Target, a thiol reductase thioredoxin from Paenibacillus: MKKLSSASEFEREIQGDQTAVVKFYADWCPDCKRLDQHFGQIISEYPTFNFYDVNVEELVDVAEGQDVRGIPSLLVFRNGQKVAHLHSANLKTPQQARDFLNTL

Starting design, a 92-residue minibinder: DYVEDAVRFLRILRREDPELARRIMSMSKEELREFYKELGEDPEAYDRFRSLFRSEEEFRYYFGFFSLFLIYLARYYRRVIERMRRELEEEQ

Co-folded model of the target and the binder:
């Protein structure tokens, strides 16, 4: 999993034809910390997806521009287009993350 | 949009626990962060906060939103407060 550190890097990394899965988080977020305990395993289950992190406090404009309304959120991109969006209300367990990724 | 979600969030808090709503409105960003961490780490505090919402779905939405409320607060604070004040005046 690669952390995106600038808006330019975010825009570049979502342009590919491979599925880019971007997790939006903050360091102090309790739900984000709980998800992180299991997310390494989830990443290994989807080797054809590229996984990225965005710290919302560092990239506030990116998060706002993508309509992130809660954390953690999973947003999915192909060819520069957002093709799926999993709101934090539906990302409380690792299985919810798997269920979402299985639809891609 | 953020402003609409923030106004709804604050209205729920003000209706269900006016004292908590006032505390949240007066907290610094760091105080809000610590309060939110406590909600996630203390089951009793978590359950009390959850009870303010009409459904599990509403709670899940606004618990996740609370983090962004904190992050975006300075950017949108005046718009949220003005929207809240105007709505109260119209209801009178």
């Amino acid at each position: 999993m690669k952390k995106l550190s600038s808006a330019s890097e975010f825009e570049r990394e979502i342009q590919g034809d491979q599925t880019a899965v971007v997790k939006f988080y903050a360091d102090w977020c309790p739900d984000c910390k709980r998800l992180d305990q299991h997310f390494g395993q989830i990443i290994s289950e989807y080797p054809t997806f590229n996984f990225y992190d965005v710290n919302v406090e560092e990239l506030v404009d990116v998060a706002e521009g993508q309509d992130v309304r809660g954390i953690p959120s999973l947003l999915v991109f192909r060819n520069g287009q957002k093709v799926a969006h999993l709101h934090s209300a539906n990302l409380k367990t690792p299985q919810q993350a798997r269920d979402f990724l299985n639809t891609l | 949009d953020y402003v609409e979600d923030a106004v709804r969030f604050l209205r729920i808090l003000r209706r269900e626990d006016p004292e908590l709503a006032r505390r949240i409105m007066s907290m610094s960003k760091e105080e809000l962060r610590e309060f939110y961490k406590e909600l996630g780490e203390d089951p009793e505090a978590y359950d009390r906060f959850r009870s303010l919402f009409r459904s599990e779905e509403e709670f899940r939405y606004y618990f996740g939103f609370f983090s962004l409320f904190l992050i975006y607060l300075a950017r949108y604070y005046r718009r949220v407060i003005e929207r809240m004040r105007r709505e109260l005046e119209e209801e009178q």

The site on the target includes Trp28, Cys29, Pro30 and Asp31, a stretch from Val56 to Glu64 rich in valines and acidic residues, the loop from Val68 to Ile71, and Ala89 and Lys92. The binder lays its fifth helix across this surface, with further contacts from helices 1 and 3. None of these designs has been made or assayed, so every structure and every effect on binding is a prediction.

The first variant carries L70Q and R75Y and ranks far lower than the starting design. It yields no reliable model of the complex. In the starting design, binder Leu70 rests against target Trp28, and binder Arg75 forms salt bridges with target Asp61 and Glu64. Glutamine makes a nonpolar contact polar, and tyrosine removes the charge facing the acidic pair, so either could be responsible.

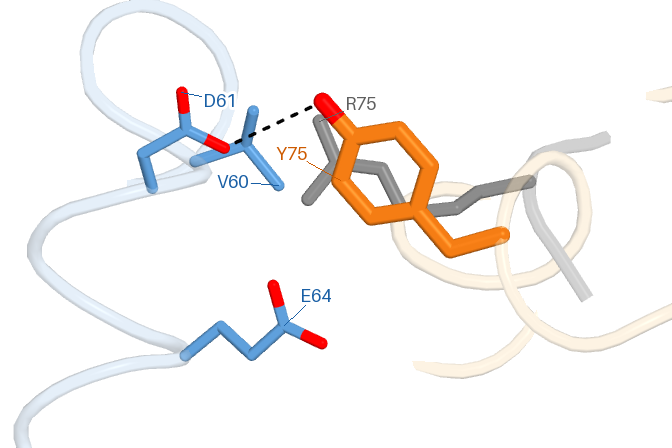
R75Y beside target Val60, Asp61 and Glu64, with the old side chain in gray, the new one in orange and target residues in blue. The close-ups each come from a single predicted structure, whose polar contacts are dashed; the text follows the consensus of the predictions, so the two can differ.

Y36I with R60Q gives a predicted gain and becomes the best design so far. Binder Ile36 packs against target Trp28 and Pro30, as the tyrosine did. Binder Arg60 lay against target Ala89 and Lys92 and hydrogen-bonded to the Ala89 backbone, whereas Gln60 concentrates on Lys92, with packing and hydrogen bonds. Binder Phe63 also gains contact with target Pro30. A neutral amide may suit the neighborhood of a lysine better than another positive charge, but the two replacements cannot be credited separately.

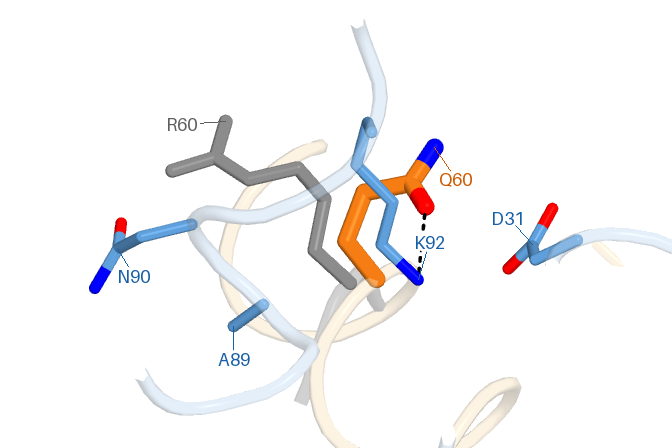
R60Q with target Asp31, Ala89, Asn90 and Lys92.

Combining Y2H and I71N produces a large predicted loss. No dependable pose is found. Binder Tyr2 only grazes target Arg69, while binder Ile71 sits against target Trp28, Val56 and Glu57. A polar amide on that largely nonpolar patch is the likelier cause, though it is not tested alone.

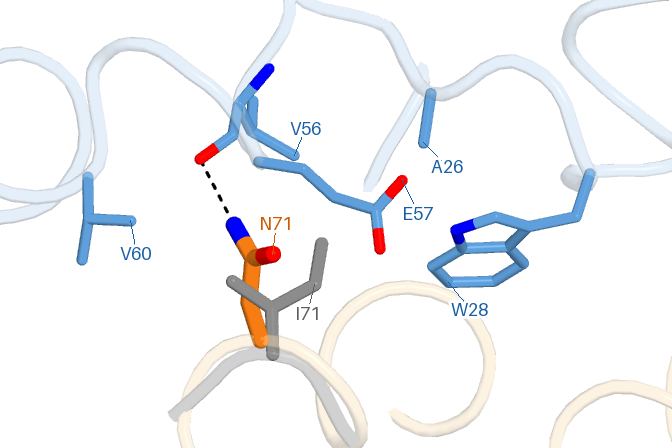
I71N with target Ala26, Trp28, Val56, Glu57 and Val60.

Y72S leaves the ranking essentially unchanged and is not kept. Binder Tyr72 packs against target Val60 and Glu64 and hydrogen-bonds to the Glu64 backbone, and the short serine makes no lasting contact. Binder Ile71 meanwhile trades target Trp28 for Val60. The ring appears dispensable in this background, perhaps because its neighbor covers part of the vacated surface.

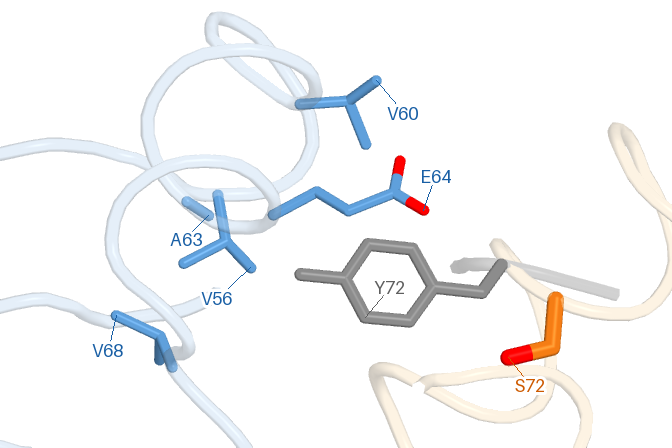
Y72S with target Val56, Val60, Ala63, Glu64 and Val68.

The S67M variant ranks lower than the best design so far. Binder Ser67 fits against target Trp28 and Ile71. Methionine keeps these partners and extends to target Cys29, Pro30 and Asp31, but binder Phe63 loses its contact with Pro30. The longer side chain seems to crowd an already occupied space, so touching more of the target brings no benefit.

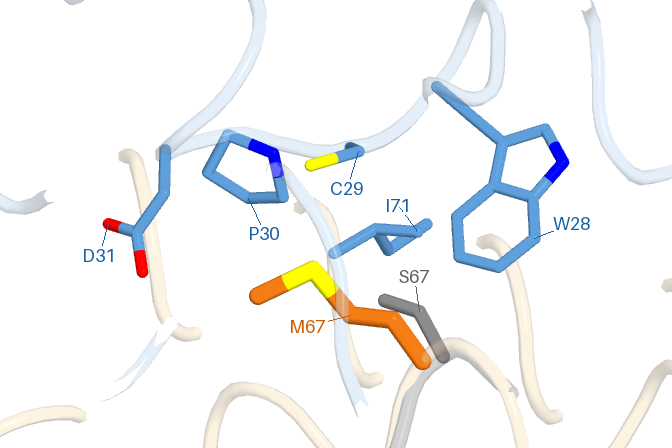
S67M with target Trp28, Cys29, Pro30, Asp31 and Ile71.

With Q60R and L68N together, the design ranks far lower. Its placement on the target becomes uncertain. Q60R gives up the glutamine's hydrogen bonds to target Lys92, but restores a residue that the starting design accommodated. Suspicion therefore falls more on binder position 68, where leucine lies against target Val56 and the loop from Val68 to Ile71. Asparagine is shorter and would be costly to shield from water there.

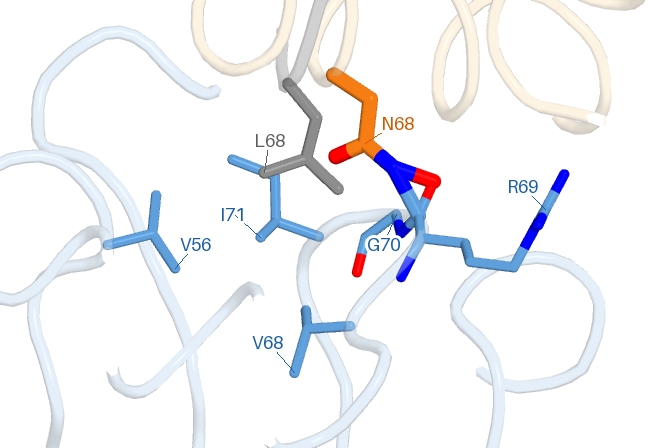
L68N with target Val56, Val68, Arg69, Gly70 and Ile71.

R33H paired with S67I brings a large predicted loss. The complex cannot be modelled with confidence. Binder Arg33 both packs against target Trp28 and forms a salt bridge with Glu57, roles that a shorter, mostly neutral histidine would struggle to fill. Isoleucine adds branched bulk at binder position 67, where methionine was already unfavorable. Both may contribute.

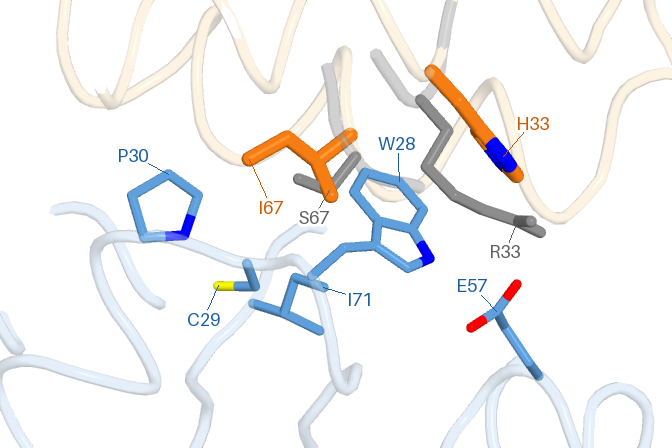
S67I and R33H with target Trp28, Cys29, Pro30, Glu57 and Ile71.

The variant containing G64A and Y76F also ranks far lower. No convincing binding mode remains. Binder Gly64 approaches target Ile71 closely enough for a hydrogen bond between their backbones, and even a methyl group could obstruct that approach. Phenylalanine at binder position 76 lacks the hydroxyl with which tyrosine can hydrogen-bond to target Glu64. The shares of these two changes are unresolved.

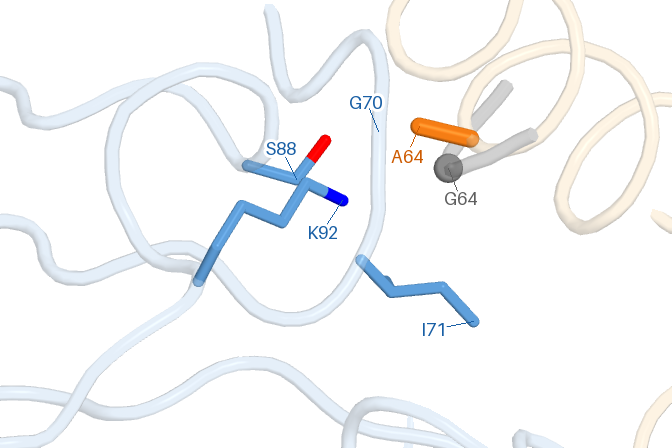
G64A with target Gly70, Ile71, Ser88 and Lys92.

L68M yields a predicted gain and is carried forward. Binder Met68 touches the same target residues as the leucine, Val56 and the loop from Val68 to Ile71. The differences appear nearby, where binder Ile71 adds contact with target Val60 and binder Tyr72 gains a hydrogen bond to the backbone of target Ala63. A flexible, unbranched, nonpolar side chain plausibly follows the loop better and lets the helix settle.

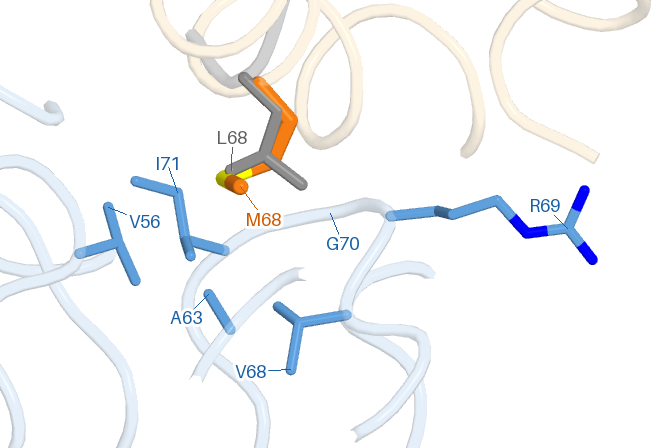
L68M with target Val56, Ala63, Val68, Arg69, Gly70 and Ile71.

Adding R33K and Q60N ranks higher again, making this variant the best design so far. Binder Lys33 preserves the arginine's packing against target Trp28 and its salt bridge with Glu57. Binder Asn60 lacks the glutamine's hydrogen bonds to target Lys92 and instead rests against both Ala89 and Lys92. Those hydrogen bonds thus seem inessential, although the contacts do not reveal why the pair helps or which replacement matters more.

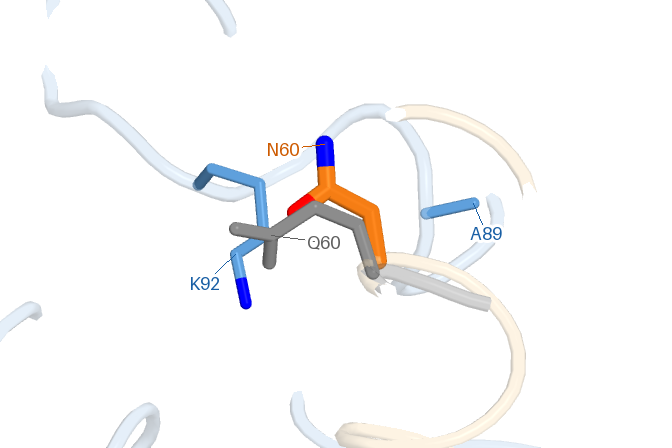
Q60N with target Ala89 and Lys92.

F65I alone causes a large predicted loss. Both phenylalanine and isoleucine at this binder position touch target Arg69, but the surrounding interface loosens. Binder Gly64 loses its backbone hydrogen bond to target Ile71, binder Phe63 leaves target Pro30, and binder Met68 leaves target Val56. The flat ring, well suited to lying against an arginine, may hold the helix in a position that the branched side chain cannot support.

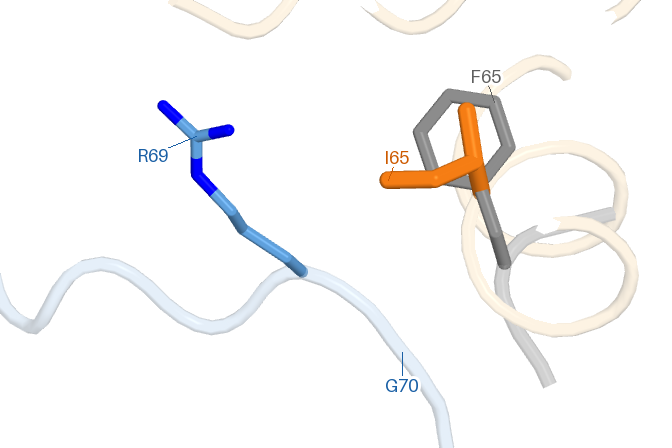
F65I with target Arg69 and Gly70.

N60R combined with R75Y ranks far lower than the best design so far. The prediction settles on no trustworthy pose. Binder position 60 again places a positive charge by target Lys92, and position 75 again loses the charge that pairs with target Asp61 and Glu64. R75Y has now accompanied the same result with different partners, which suggests that those salt bridges matter without proving it.

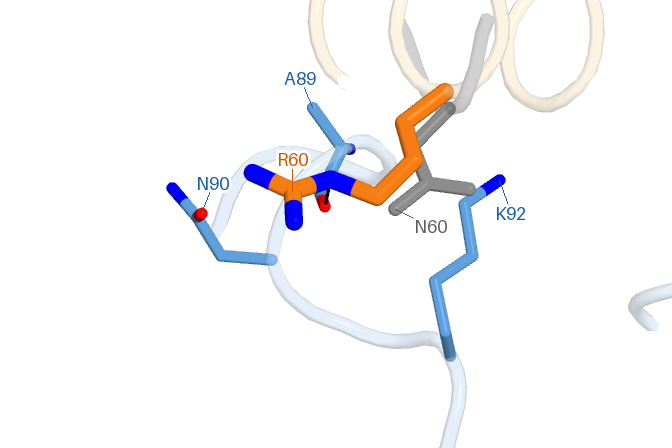
N60R with target Ala89, Asn90 and Lys92.

A large predicted loss follows D5N and N60P. Binder Asn5 does not maintain the aspartate's salt bridge to target Arg69, and binder Pro60 no longer holds against target Ala89 and Lys92. The binder shifts, with its Tyr2 meeting target Glu64 and its Tyr46 meeting target Trp28 and Pro30. Binder Lys29 parts from target Glu57, binder Lys33 from Trp28, and binder Asp1 from Arg69. The missing charge, a helix distorted by proline, or both could explain the rearrangement.

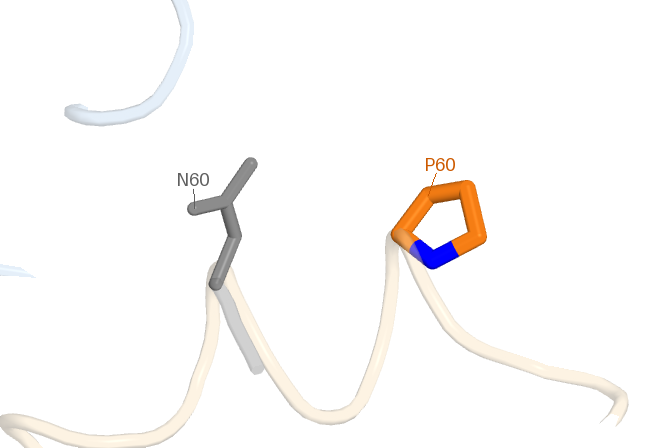
N60P, with the old binder laid onto the new pose and no target residue close enough to be drawn.

The single replacement G40W ranks far lower. It leaves no well-defined complex. Binder Gly40, in helix 3, only skims target Pro30 and Arg34, but light contact need not mean spare room. Tryptophan may collide with the target, or the binder may need glycine's backbone flexibility here.

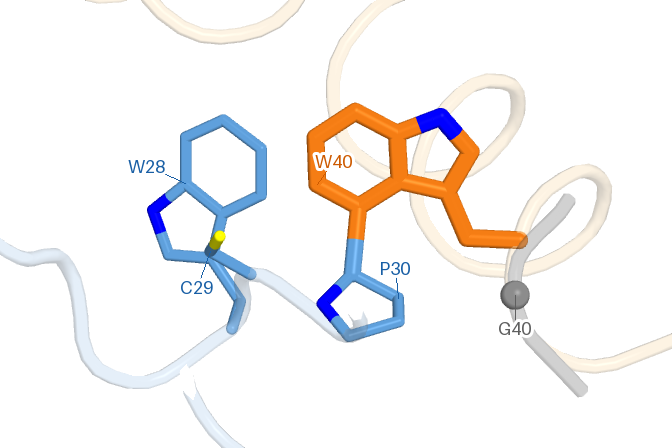
G40W with target Trp28, Cys29 and Pro30.

G64V with M68I results in a large predicted loss. The binder again lacks a reliable pose. Valine puts bulk where binder Gly64 meets the backbone of target Ile71, and isoleucine replaces the pliable Met68 beside the same target loop. Both new residues branch close to the backbone, which probably hinders a tight approach and is also less favorable within a helix.

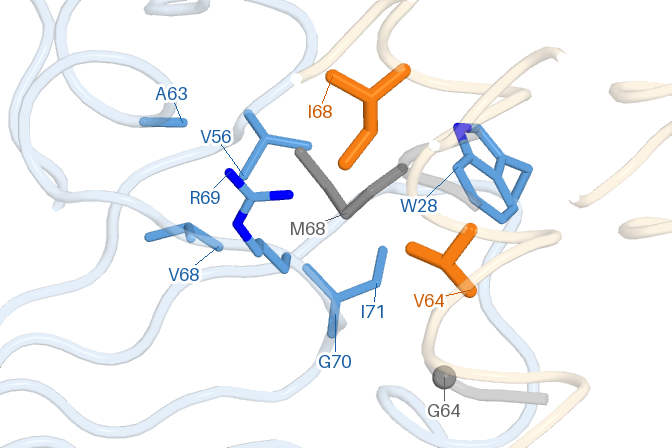
M68I and G64V with target Trp28, Val56, Ala63 and the loop from Val68 to Ile71.

Y61F and Y72D together rank far lower. Binder Tyr61 packs against target Ala89, which phenylalanine scarcely reaches. Binder Asp72 still touches target Val60, but loses the tyrosine's hydrogen bonds to the backbone of target Ala63, Glu64 and Val68 and brings a negative charge close to Glu64. Binder Met68 also loses contact with target Ile71. Since serine was tolerated at position 72 in an earlier background, repulsion is a better explanation than the missing ring alone, though Y61F may contribute.

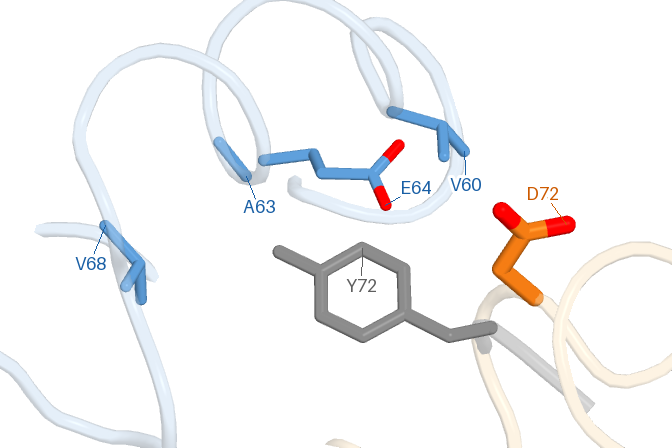
Y72D with target Val60, Ala63, Glu64 and Val68.

For I36V, the outcome is a large predicted loss. Binder Val36 touches target Trp28 and Pro30 just as isoleucine does, so the contacts do not account for it. Being one carbon smaller, valine may fill the space less completely or support helix 3 less well.

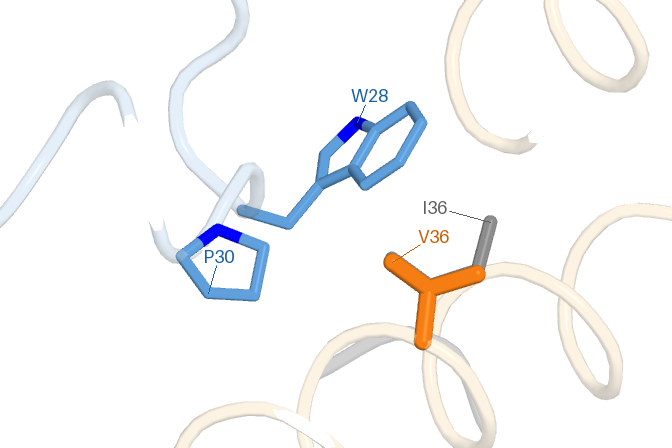
I36V with target Trp28 and Pro30.

M68Y ranks far lower than the best design so far. Binder Tyr68 retains the methionine's partners, reaches target Ala63 and hydrogen-bonds to the backbone of target Val68. Binder Tyr2 also gains contacts with target Val68 and Arg69. However, binder Tyr72 loses its hydrogen bonds to the backbone of target Ala63 and Val68. The rigid ring appears to intrude on its neighbor and to fit the loop less well than methionine.

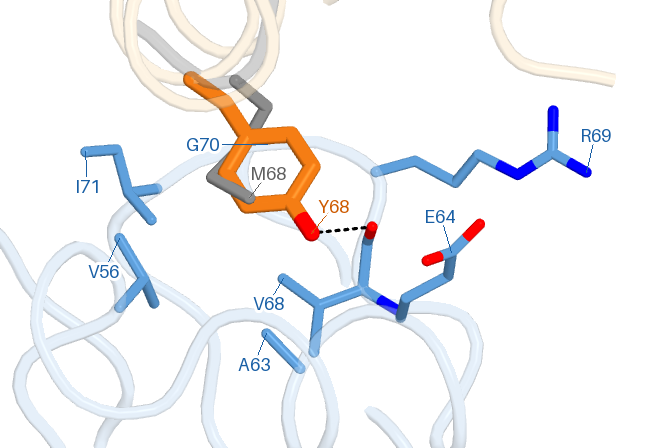
M68Y with target Val56, Ala63, Glu64 and the loop from Val68 to Ile71.

The combination of G64R and F65Y gives a large predicted loss. No credible pose emerges. Arginine puts a long, charged side chain where binder Gly64 meets target Ile71, while tyrosine adds only a hydroxyl to the binder ring resting on target Arg69. G64R is the more probable cause. Every variant that replaces Gly64 loses the pose, although each also carries another replacement.

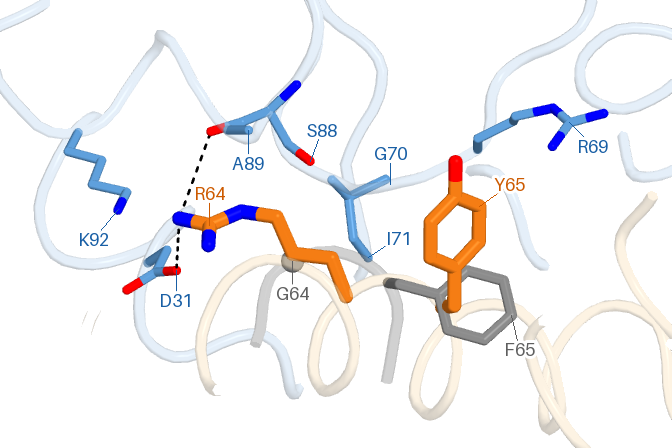
G64R and F65Y with target Asp31, Arg69, Gly70, Ile71, Ser88, Ala89 and Lys92.

The best design overall differs from the start by R33K, Y36I, R60N and L68M. It ranks far higher than the starting design, and its interface is predicted with confidence.

Final design: DYVEDAVRFLRILRREDPELARRIMSMSKEELKEFIKELGEDPEAYDRFRSLFRSEEEFNYYFGFFSMFLIYLARYYRRVIERMRRELEEEQ

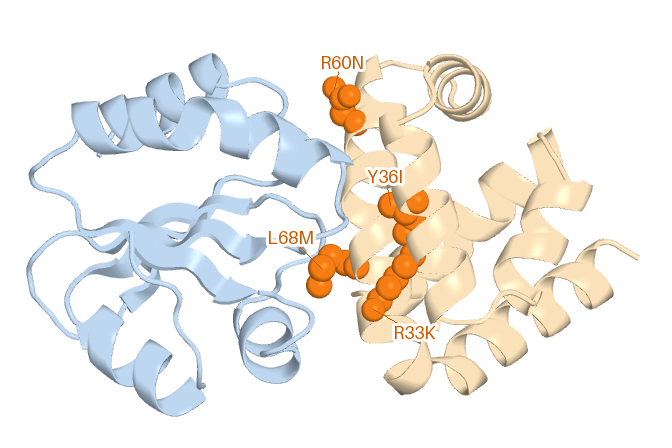
The whole final complex, with the target in pale blue, the binder in pale orange and the side chains that differ from the start as orange spheres.

For this target, the predictions favor a helix that lies close against the loop from Val68 to Ile71. On the binder, that means glycine at 64 for the backbone hydrogen bond, phenylalanine at 65 against target Arg69, a small serine at 67, and a flexible, nonpolar methionine at 68. Binder Ile36, Leu70 and Ile71 supply nonpolar cover for target Trp28, and binder Phe63 joins Ile36 on target Pro30.

Around this core, the favored designs complement the target's charges. Binder Lys29 and Lys33 face target Glu57, binder Arg75 faces target Asp61 and Glu64, and binder Asp5 faces target Arg69. They also carry a neutral amide at binder position 60 beside target Lys92, and tyrosines at 61, 72 and 76, although Tyr72 can give way to serine in at least one background. Support for these outer positions comes mostly from paired replacements and is less certain.

The clearest things to avoid in the binder are bulk at 40 or 67, valine at 36, isoleucine at 65 and tyrosine at 68. Paired replacements also argue against any side chain at 64, short or amide polar residues at 68, 70 or 71, proline at 60, a negative charge at 72 and loss of the positive charge at 75. Throughout, the predictions favor a close fit over simply reaching more of the target.